The target is the protein Thf1 from the cyanobacterium Gloeothece citriformis, or possibly one domain of it. Its site lies across helices from near both ends of the chain and mixes hydrophobic side chains with polar and charged ones.

Target sequence: MDKVRTVSDSKRDFYTKHTRPINSVYRRVVEELMVEMHLLSVNSDFQYDPVYALGVVTSFQRFMQGYRPDADKESIFNALCQSVGGDPQQYRQDAERMIESAKQLSAQQLLFNLESASDSSSGENQILQTLIGIANAPKYKYTRLFAIGIYTILAETDPEMLKNTEKREEVVKQIAKVLHLPEEKMQKDLDLYRSNLEKMDQLLTVIEEALQADRKKREQQKIMDN

The starting design is a 69-residue minibinder: MSLIEQGRQIVNERRYLRDNGKLSKETNKILFKAFLKVFKKVLIEAADKYTDEDIDEMYEKFNQFFFDQ

Structure prediction before any mutation:
Amino acid sequence: MDKVRTVSDSKRDFYTKHTRPINSVYRRVVEELMVEMHLLSVNSDFQYDPVYALGVVTSFQRFMQGYRPDADKESIFNALCQSVGGDPQQYRQDAERMIESAKQLSAQQLLFNLESASDSSSGENQILQTLIGIANAPKYKYTRLFAIGIYTILAETDPEMLKNTEKREEVVKQIAKVLHLPEEKMQKDLDLYRSNLEKMDQLLTVIEEALQADRKKREQQKIMDN
Amino acid sequence: MSLIEQGRQIVNERRYLRDNGKLSKETNKILFKAFLKVFKKVLIEAADKYTDEDIDEMYEKFNQFFFDQ
């Protein structure tokens, strides 16, 4: 019987495809995401969908936001997907379609159509097609990355609702109910994701402030020297 | 104590509290903000005083607030 691929196999494949050095800070971000995607890729209950793809793309974009050069950032993403047998262009295209589909919905329309899903055909909206398919599937493996995909969709449909903890938790509860997902784990995963976004935003603000302070210092030195 | 050592001390204190089950959400936020204050000072002085390796260390310490939860 053939051996199941290991995390080490995926790491080796990754570094074969992206041979340039990775800043040590961002290497840990990349490797944590790679391990998570790898463990799902070898789980027989896991099935790729476009909302999962959005979760992967969004996680990468938000936590690699400060990475330079952009060409290396793109190469890292390609290697990441390929290391687990995925197609990076499919991930990007599916994520883009989810975002464009979210712009065509309100959060109210999303919930209304999901709650009636078992009794109606899918509309033309690709988010609804995906989620109704999950709701009607005999089995679906919940993932943290799927939850991030849902969160990103909600941020596109109704960003003000996400700022209100009670409204956000109620919407996530309703979605978890319709999709037969573990609500408590989903809420916890999203709380951690929000916390990590805040930490990253604070870091990026600190970096920008430091760079501006250095630029002003150099400009003042030039004026005084002239 | 150097700014790099101050950053190390903050992260070590966080880890100590976490490992002993004493790291509340409030305390973690206080330590994170204290760490960012030190990190900002390191970045402002970077060109004049700190190596790229020092800066990379501070980024690695920042990531511990994400991954050593």

One side of the site includes target V25, R28, V29 and E32, and the other runs from about D191 to K217. The binder faces them with its second and third helices. Every structure and outcome here is a computed prediction, and none is an experimental measurement. Each candidate is made from the best design so far, called the baseline, and compared with it.

Binder E60, on helix 3, only grazes target S24 and V25. Is E60D harmful or helpful to predicted binding?

Harmful, apparently, and the baseline stays. The edited binder cannot be placed reliably on the target. Aspartate keeps the charge but is shorter and less suited to a helix than glutamate, so the cost may lie in the stability of helix 3.

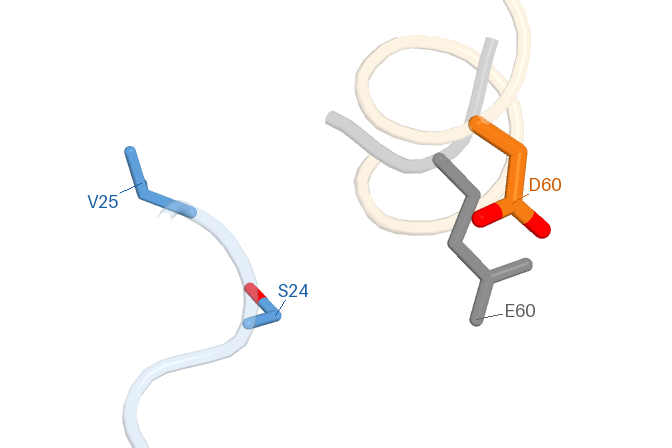
E60D beside target S24 and V25, with the old side chain in gray, the new one in orange and target residues in blue. These views use one predicted model apiece and draw its polar contacts as dashes; the text follows the consensus of the predictions, so the two can differ.

Binder L36, on helix 2, rests against target Q202. Does L36F help or hurt?

It hurts predicted binding badly and is dropped. No dependable arrangement of the complex emerges. Both side chains are hydrophobic, so shape is the likely problem: a rigid ring may not fit where leucine does.

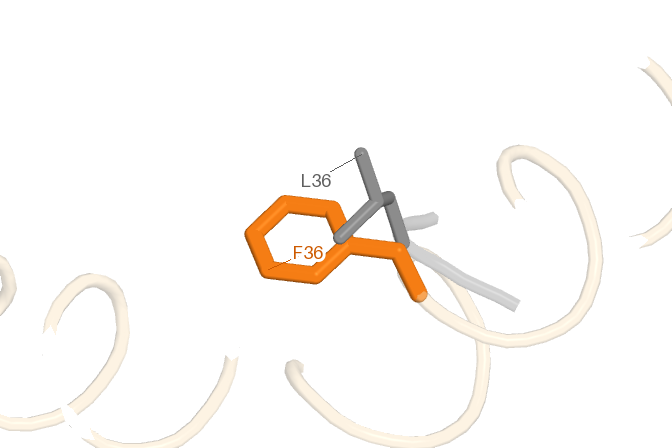
L36F, with the old binder laid onto the new pose.

On binder helix 2, N28 brushes target K199, while F32 lies against K199 and Q202. Is it true that N28Y with F32E would leave binding unaffected?

No, binding is predicted to drop, and the new contacts are uncertain. Glutamate could in principle pair with the target lysine, but it gives up a ring that can cover the lysine's hydrocarbon stem. That may be the cost, though neither edit is tested alone.

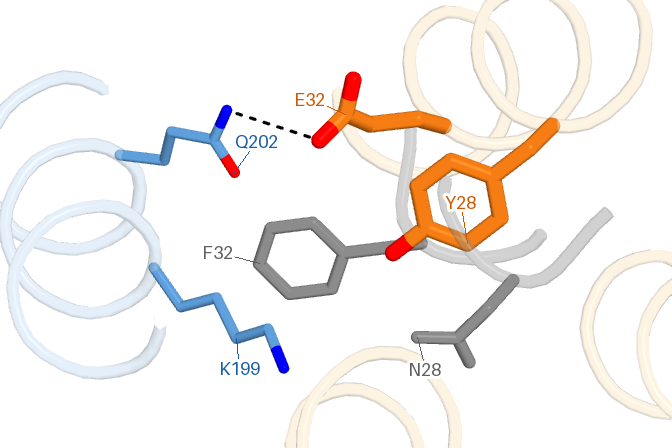
F32E and N28Y with target K199 and Q202.

Binder A47, on helix 2, has no lasting contact with the target, while F67, on helix 3, sits against target R28, V29 and E32. Would A47W with F67T be a gain or a loss for binding?

A predicted loss, with the binder's position left unresolved. Threonine probably covers less of that patch than phenylalanine and is a poorer helix former, but the bulky tryptophan could also be responsible.

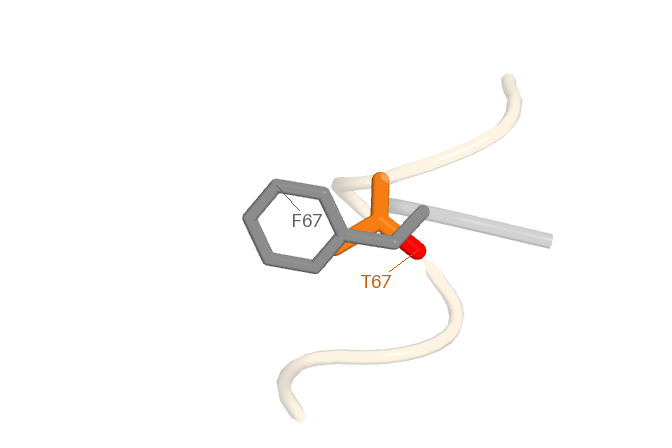
F67T, with the old binder superimposed on the new pose.

Binder N28 still skims target K199, and F32 still meets K199 and Q202. Is complex formation favoured or disfavoured by N28W with F32H?

Disfavoured, according to the prediction, which offers no trustworthy contacts. Histidine keeps a ring at position 32 but is smaller and more polar, which may weaken the packing. This pair cannot separate that effect from the tryptophan's.

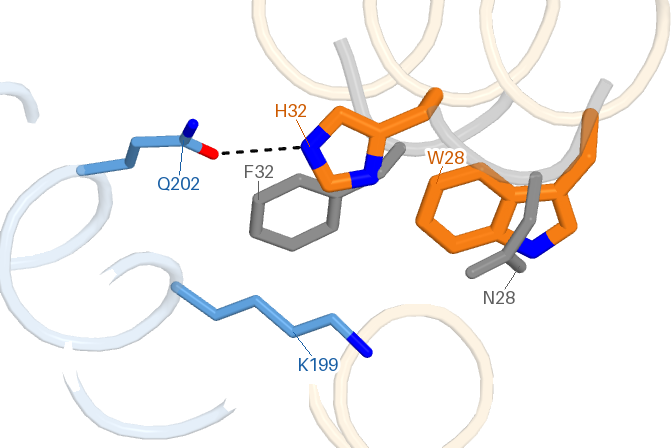
F32H and N28W with target K199 and Q202.

Binder E60 makes only glancing contact with target S24 and V25. Is E60S harmful or helpful?

Neither, apparently: predicted binding is about the same, and the baseline keeps E60. Serine has no persistent target contact, while binder L36 picks up target V206. The negative charge therefore seems dispensable. Serine is also short and a modest helix former, so the earlier penalty looks particular to aspartate, for reasons the contacts do not show.

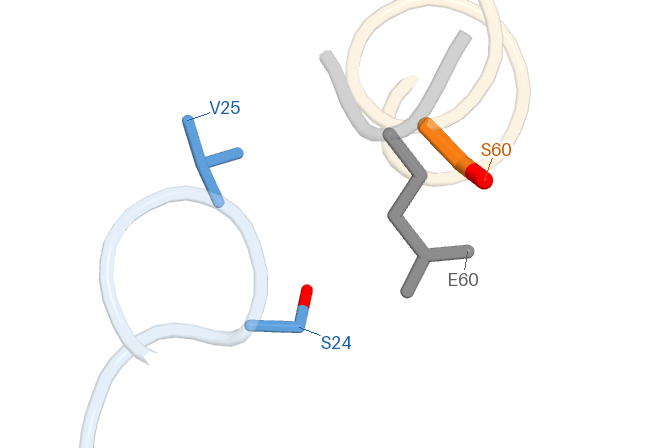
E60S beside target S24 and V25.

Binder F65, on helix 3, only just reaches target K199. Does F65Q help or hurt?

It hurts, with a large fall in predicted binding and no reliable placement of the binder. So faint a contact does not explain so large an effect. The ring may help hold the binder's own helices together, a job that polar glutamine would do poorly.

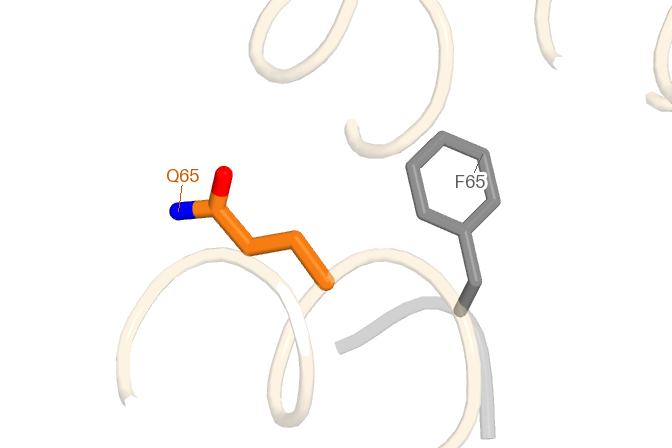
F65Q, with the old binder overlaid on the new pose.

Given how lightly binder N28 touches target K199, is it true that N28W alone would leave binding unaffected?

No, modelled binding drops, and the geometry of the complex is uncertain. A large aromatic group may be hard to accommodate at this edge of the interface. Since tryptophan is costly by itself, the loss from N28W with F32H cannot be pinned on the histidine.

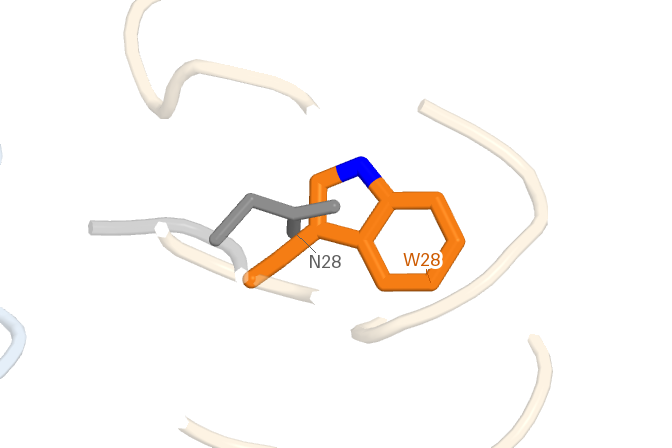
N28W, with the old binder aligned to the new pose.

Binder F66, on helix 3, nestles among target F63, N196, K199 and M200. Would F66L be a gain or a loss for binding?

A large predicted gain, and F66L enters the baseline. Leucine stays against target N196 and K199, leaves F63 and M200, and forms a hydrogen bond from its backbone to N196. Elsewhere, binder L36 reaches target V206, and binder D56 hydrogen-bonds to target S24. The smaller side chain may let the whole helix seat better, even though it touches less of the target itself.

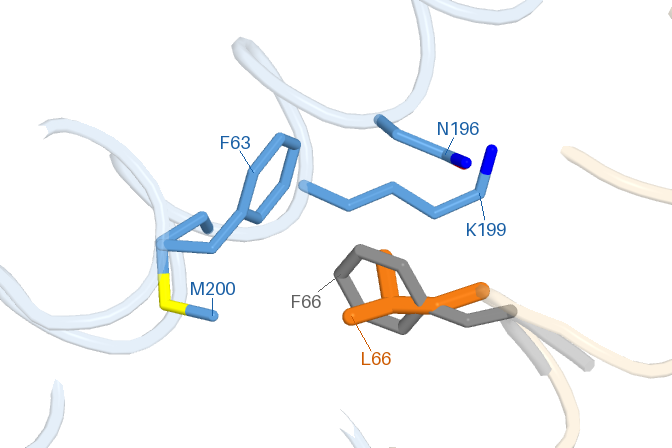
F66L among target F63, N196, K199 and M200.

In this baseline, binder Y59 on helix 3 leans on target V25 and L203. Is complex formation favoured or disfavoured by Y59V?

Favoured, in the prediction, so Y59V is carried forward with F66L. Valine keeps the contact with V25 and gives up L203. A compact hydrophobic group seems sufficient here, and removing the ring may ease the fit between the two sides of the site.

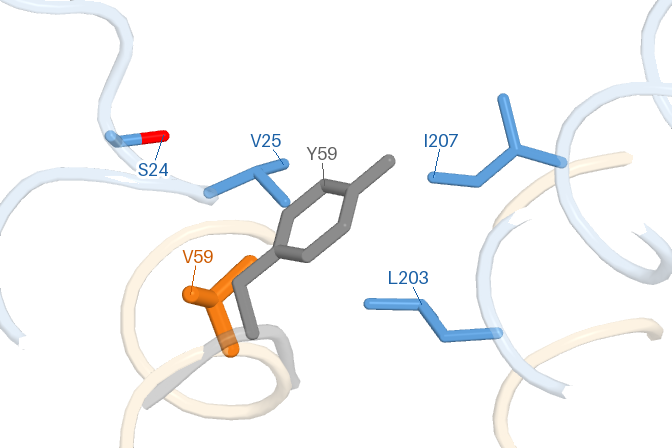
Y59V with target S24, V25, L203 and I207.

Binder L36 now lies against target Q202 and V206, and binder N63, on helix 3, against target R28. Is L36I with N63Y harmful or helpful?

Slightly helpful to predicted binding, apparently, and both edits join the baseline. Y63 hydrogen-bonds to the backbone of target V25 and covers R28 and V29, whereas I36 only skims target Q202, L203 and V206. Packing is lost between binder K40 and target E209, binder L43 and target I207, and binder F67 and target V29. Those losses may offset part of what the tyrosine adds, though this candidate alone cannot divide the credit.

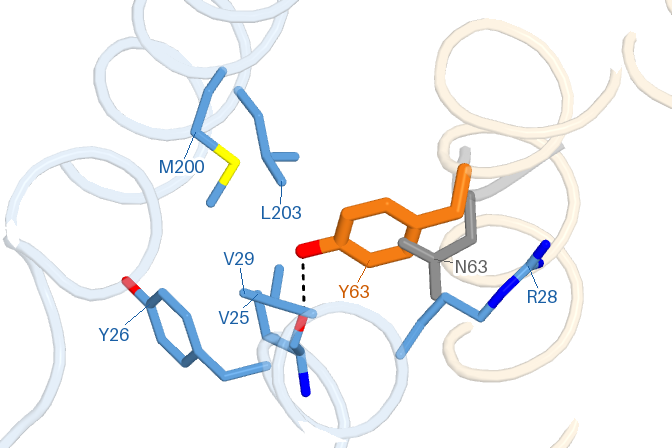
N63Y with target V25, Y26, R28, V29, M200 and L203.

Binder Y63 engages target V25, R28 and V29, and nearby F67 rests on target R28 and E32. Does Y63D with F67K help or hurt?

It hurts predicted binding severely, and no credible bound arrangement remains. On paper, aspartate could pair with R28 and lysine with E32. The result suggests that this patch prefers broad aromatic surfaces to matching charges, although either edit might account for most of the loss.

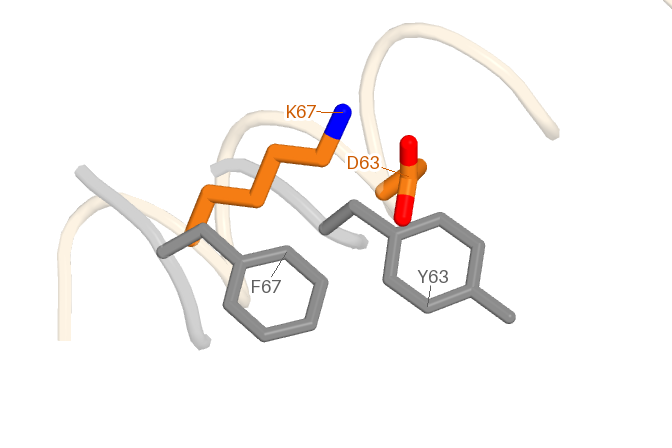
Y63D and F67K, with the old binder laid onto the new pose.

Binder K40, on helix 2, runs along target V206 and forms a salt bridge with E209. Is it true that K40I would leave binding unaffected?

No, binding is expected to drop sharply, and the new contacts cannot be trusted. Lysine offers both a hydrocarbon stem for V206 and a positive tip for E209. Isoleucine supplies only hydrocarbon, on a shorter, branched frame, so the missing salt bridge is a likely cause.

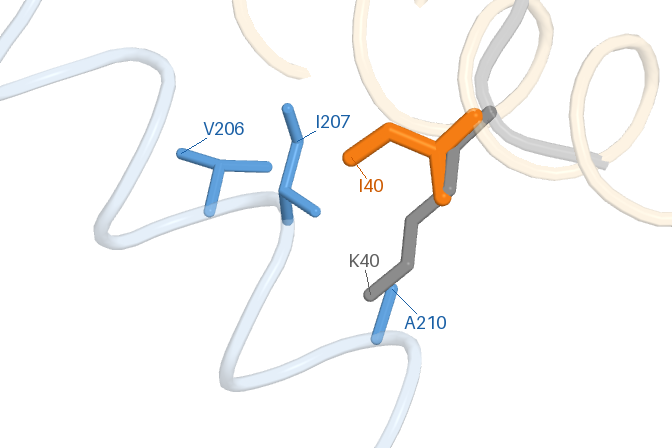
K40I near target V206, I207 and A210, with the old binder superimposed on the new pose.

Binder V59 touches target V25, while Y63 bonds to that residue's backbone and lies over R28 and V29. Would restoring both starting residues, through V59Y and Y63N, be a gain or a loss?

A slight predicted loss, so the baseline holds. Y59 reaches target V25 and L203, and N63 keeps the backbone hydrogen bond and R28 but not V29. Binder I36, K40 and L43 gain packing with target L203, E209 and I207 respectively, which may cushion the change.

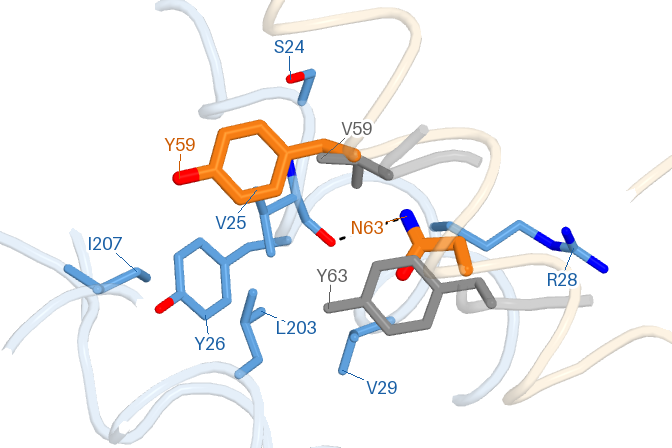
V59Y and Y63N with target S24, V25, Y26, R28, V29, L203 and I207.

With binder V59 against target V25 and Y63 left in place, is complex formation favoured or disfavoured by V59Y alone?

Disfavoured, as modelled. Y59 spreads over target V25, L203 and I207, and binder L66 reaches target F63. Binder Y63, however, shifts to target Y26 and M200, losing R28 and its hydrogen bond to V25. The two tyrosines, about a helical turn apart, probably compete for room, which would explain why Y59 costs less beside the smaller asparagine.

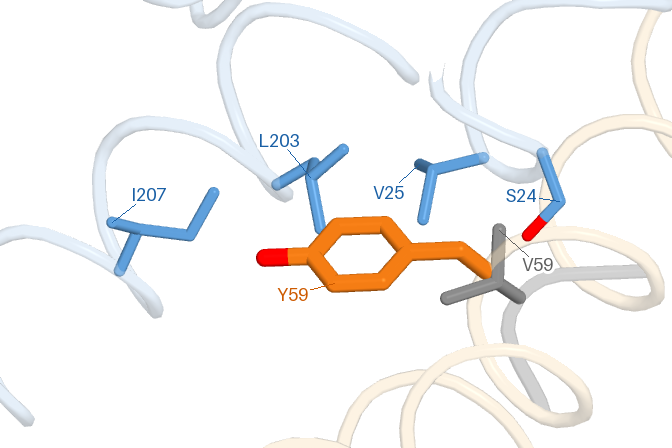
V59Y with target S24, V25, L203 and I207.

Is Y63N alone harmful or helpful, replacing the binder tyrosine that meets target V25, R28 and V29 while keeping V59?

Harmful to predicted binding, apparently. N63 still touches R28 but lacks V29 and the hydrogen bond to V25, and binder L66 loses target K199. Binder K40, L43 and I44 gain packing with target E209, I207 and A213 respectively, evidently without making up the difference. Because I36 is present in both designs, this points to the tyrosine as the useful part of L36I with N63Y.

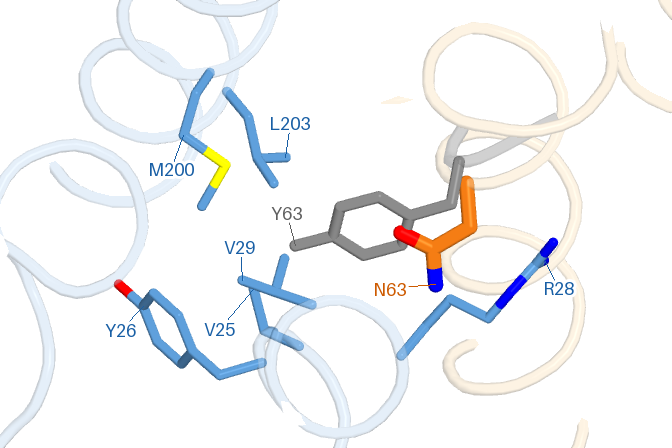
Y63N with target V25, Y26, R28, V29, M200 and L203.

Binder A47 has no stable partner on the target, while Y63 contacts target V25, R28 and V29. Does A47K with Y63N help or hurt?

Neither: computed binding is about level with the baseline, which is retained. K47 lies against target D214 and forms a salt bridge with it, though it also comes near the like charge of R218. N63 touches only target R28, and binder L43 and F67 regain target I207 and V29 respectively. Since Y63N alone is a loss, A47K appears to compensate, plausibly through the salt bridge.

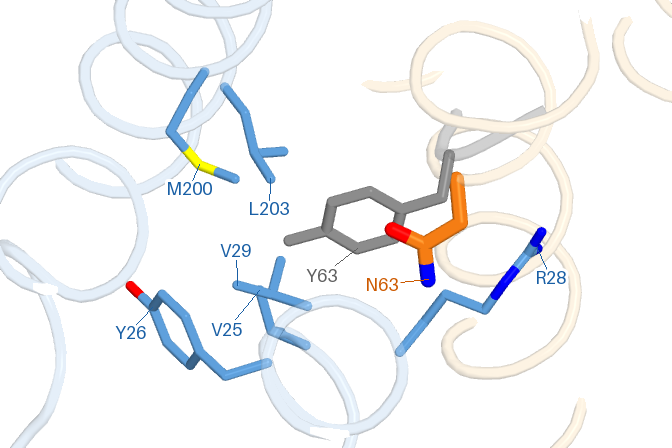
Y63N beside target V25, Y26, R28, V29, M200 and L203.

The best design overall carries L36I, Y59V, N63Y and F66L. It is predicted to bind far better than the start, and its interface is modelled with confidence.

Its sequence: MSLIEQGRQIVNERRYLRDNGKLSKETNKILFKAFIKVFKKVLIEAADKYTDEDIDEMVEKFYQFLFDQ

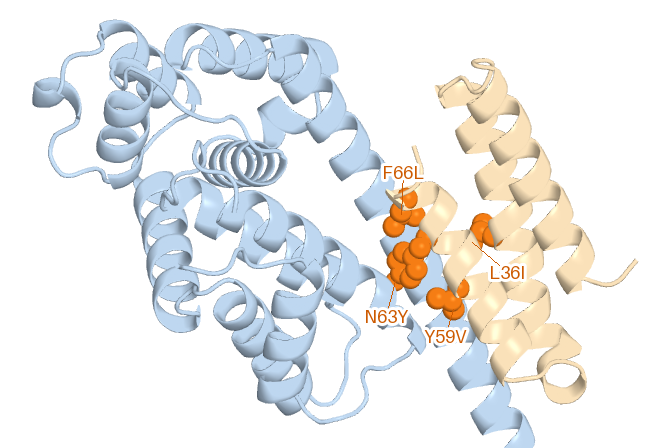
The whole final complex, with the target in pale blue, the binder in pale orange and the side chains that differ from the start as orange spheres.

What, then, does this target want from a binder?

On helix 3, the predictions favour carefully sized side chains. Leucine at 66 suits target N196 and K199 better than phenylalanine does, and valine at 59 meets target V25 while seeming to leave room for tyrosine at 63. That tyrosine bonds to the V25 backbone and, with binder F67, covers target R28, V29 and E32. Binder F62 adds packing around target M200, while D56 hydrogen-bonds to target S24 and D68 pairs with target R28, though these positions are not varied.

On helix 2, they favour hydrophobic packing supported by complementary charges, notably lysine at 40 against target V206 and E209. Binder F32, F39, L43 and I44 line the target helix from K199 to A210, and D48 pairs with target K217. Lysine at 47 looks useful opposite target D214, but is untested alongside Y63.

The predictions argue against phenylalanine at binder position 36, tryptophan at 28, isoleucine at 40, aspartate at 60, and tyrosines at both 59 and 63. Every candidate that puts a polar residue in place of F32, F65 or F67 also fares worse, although only F65 is tested alone. Its case suggests keeping even a lightly contacting aromatic residue until its role is understood.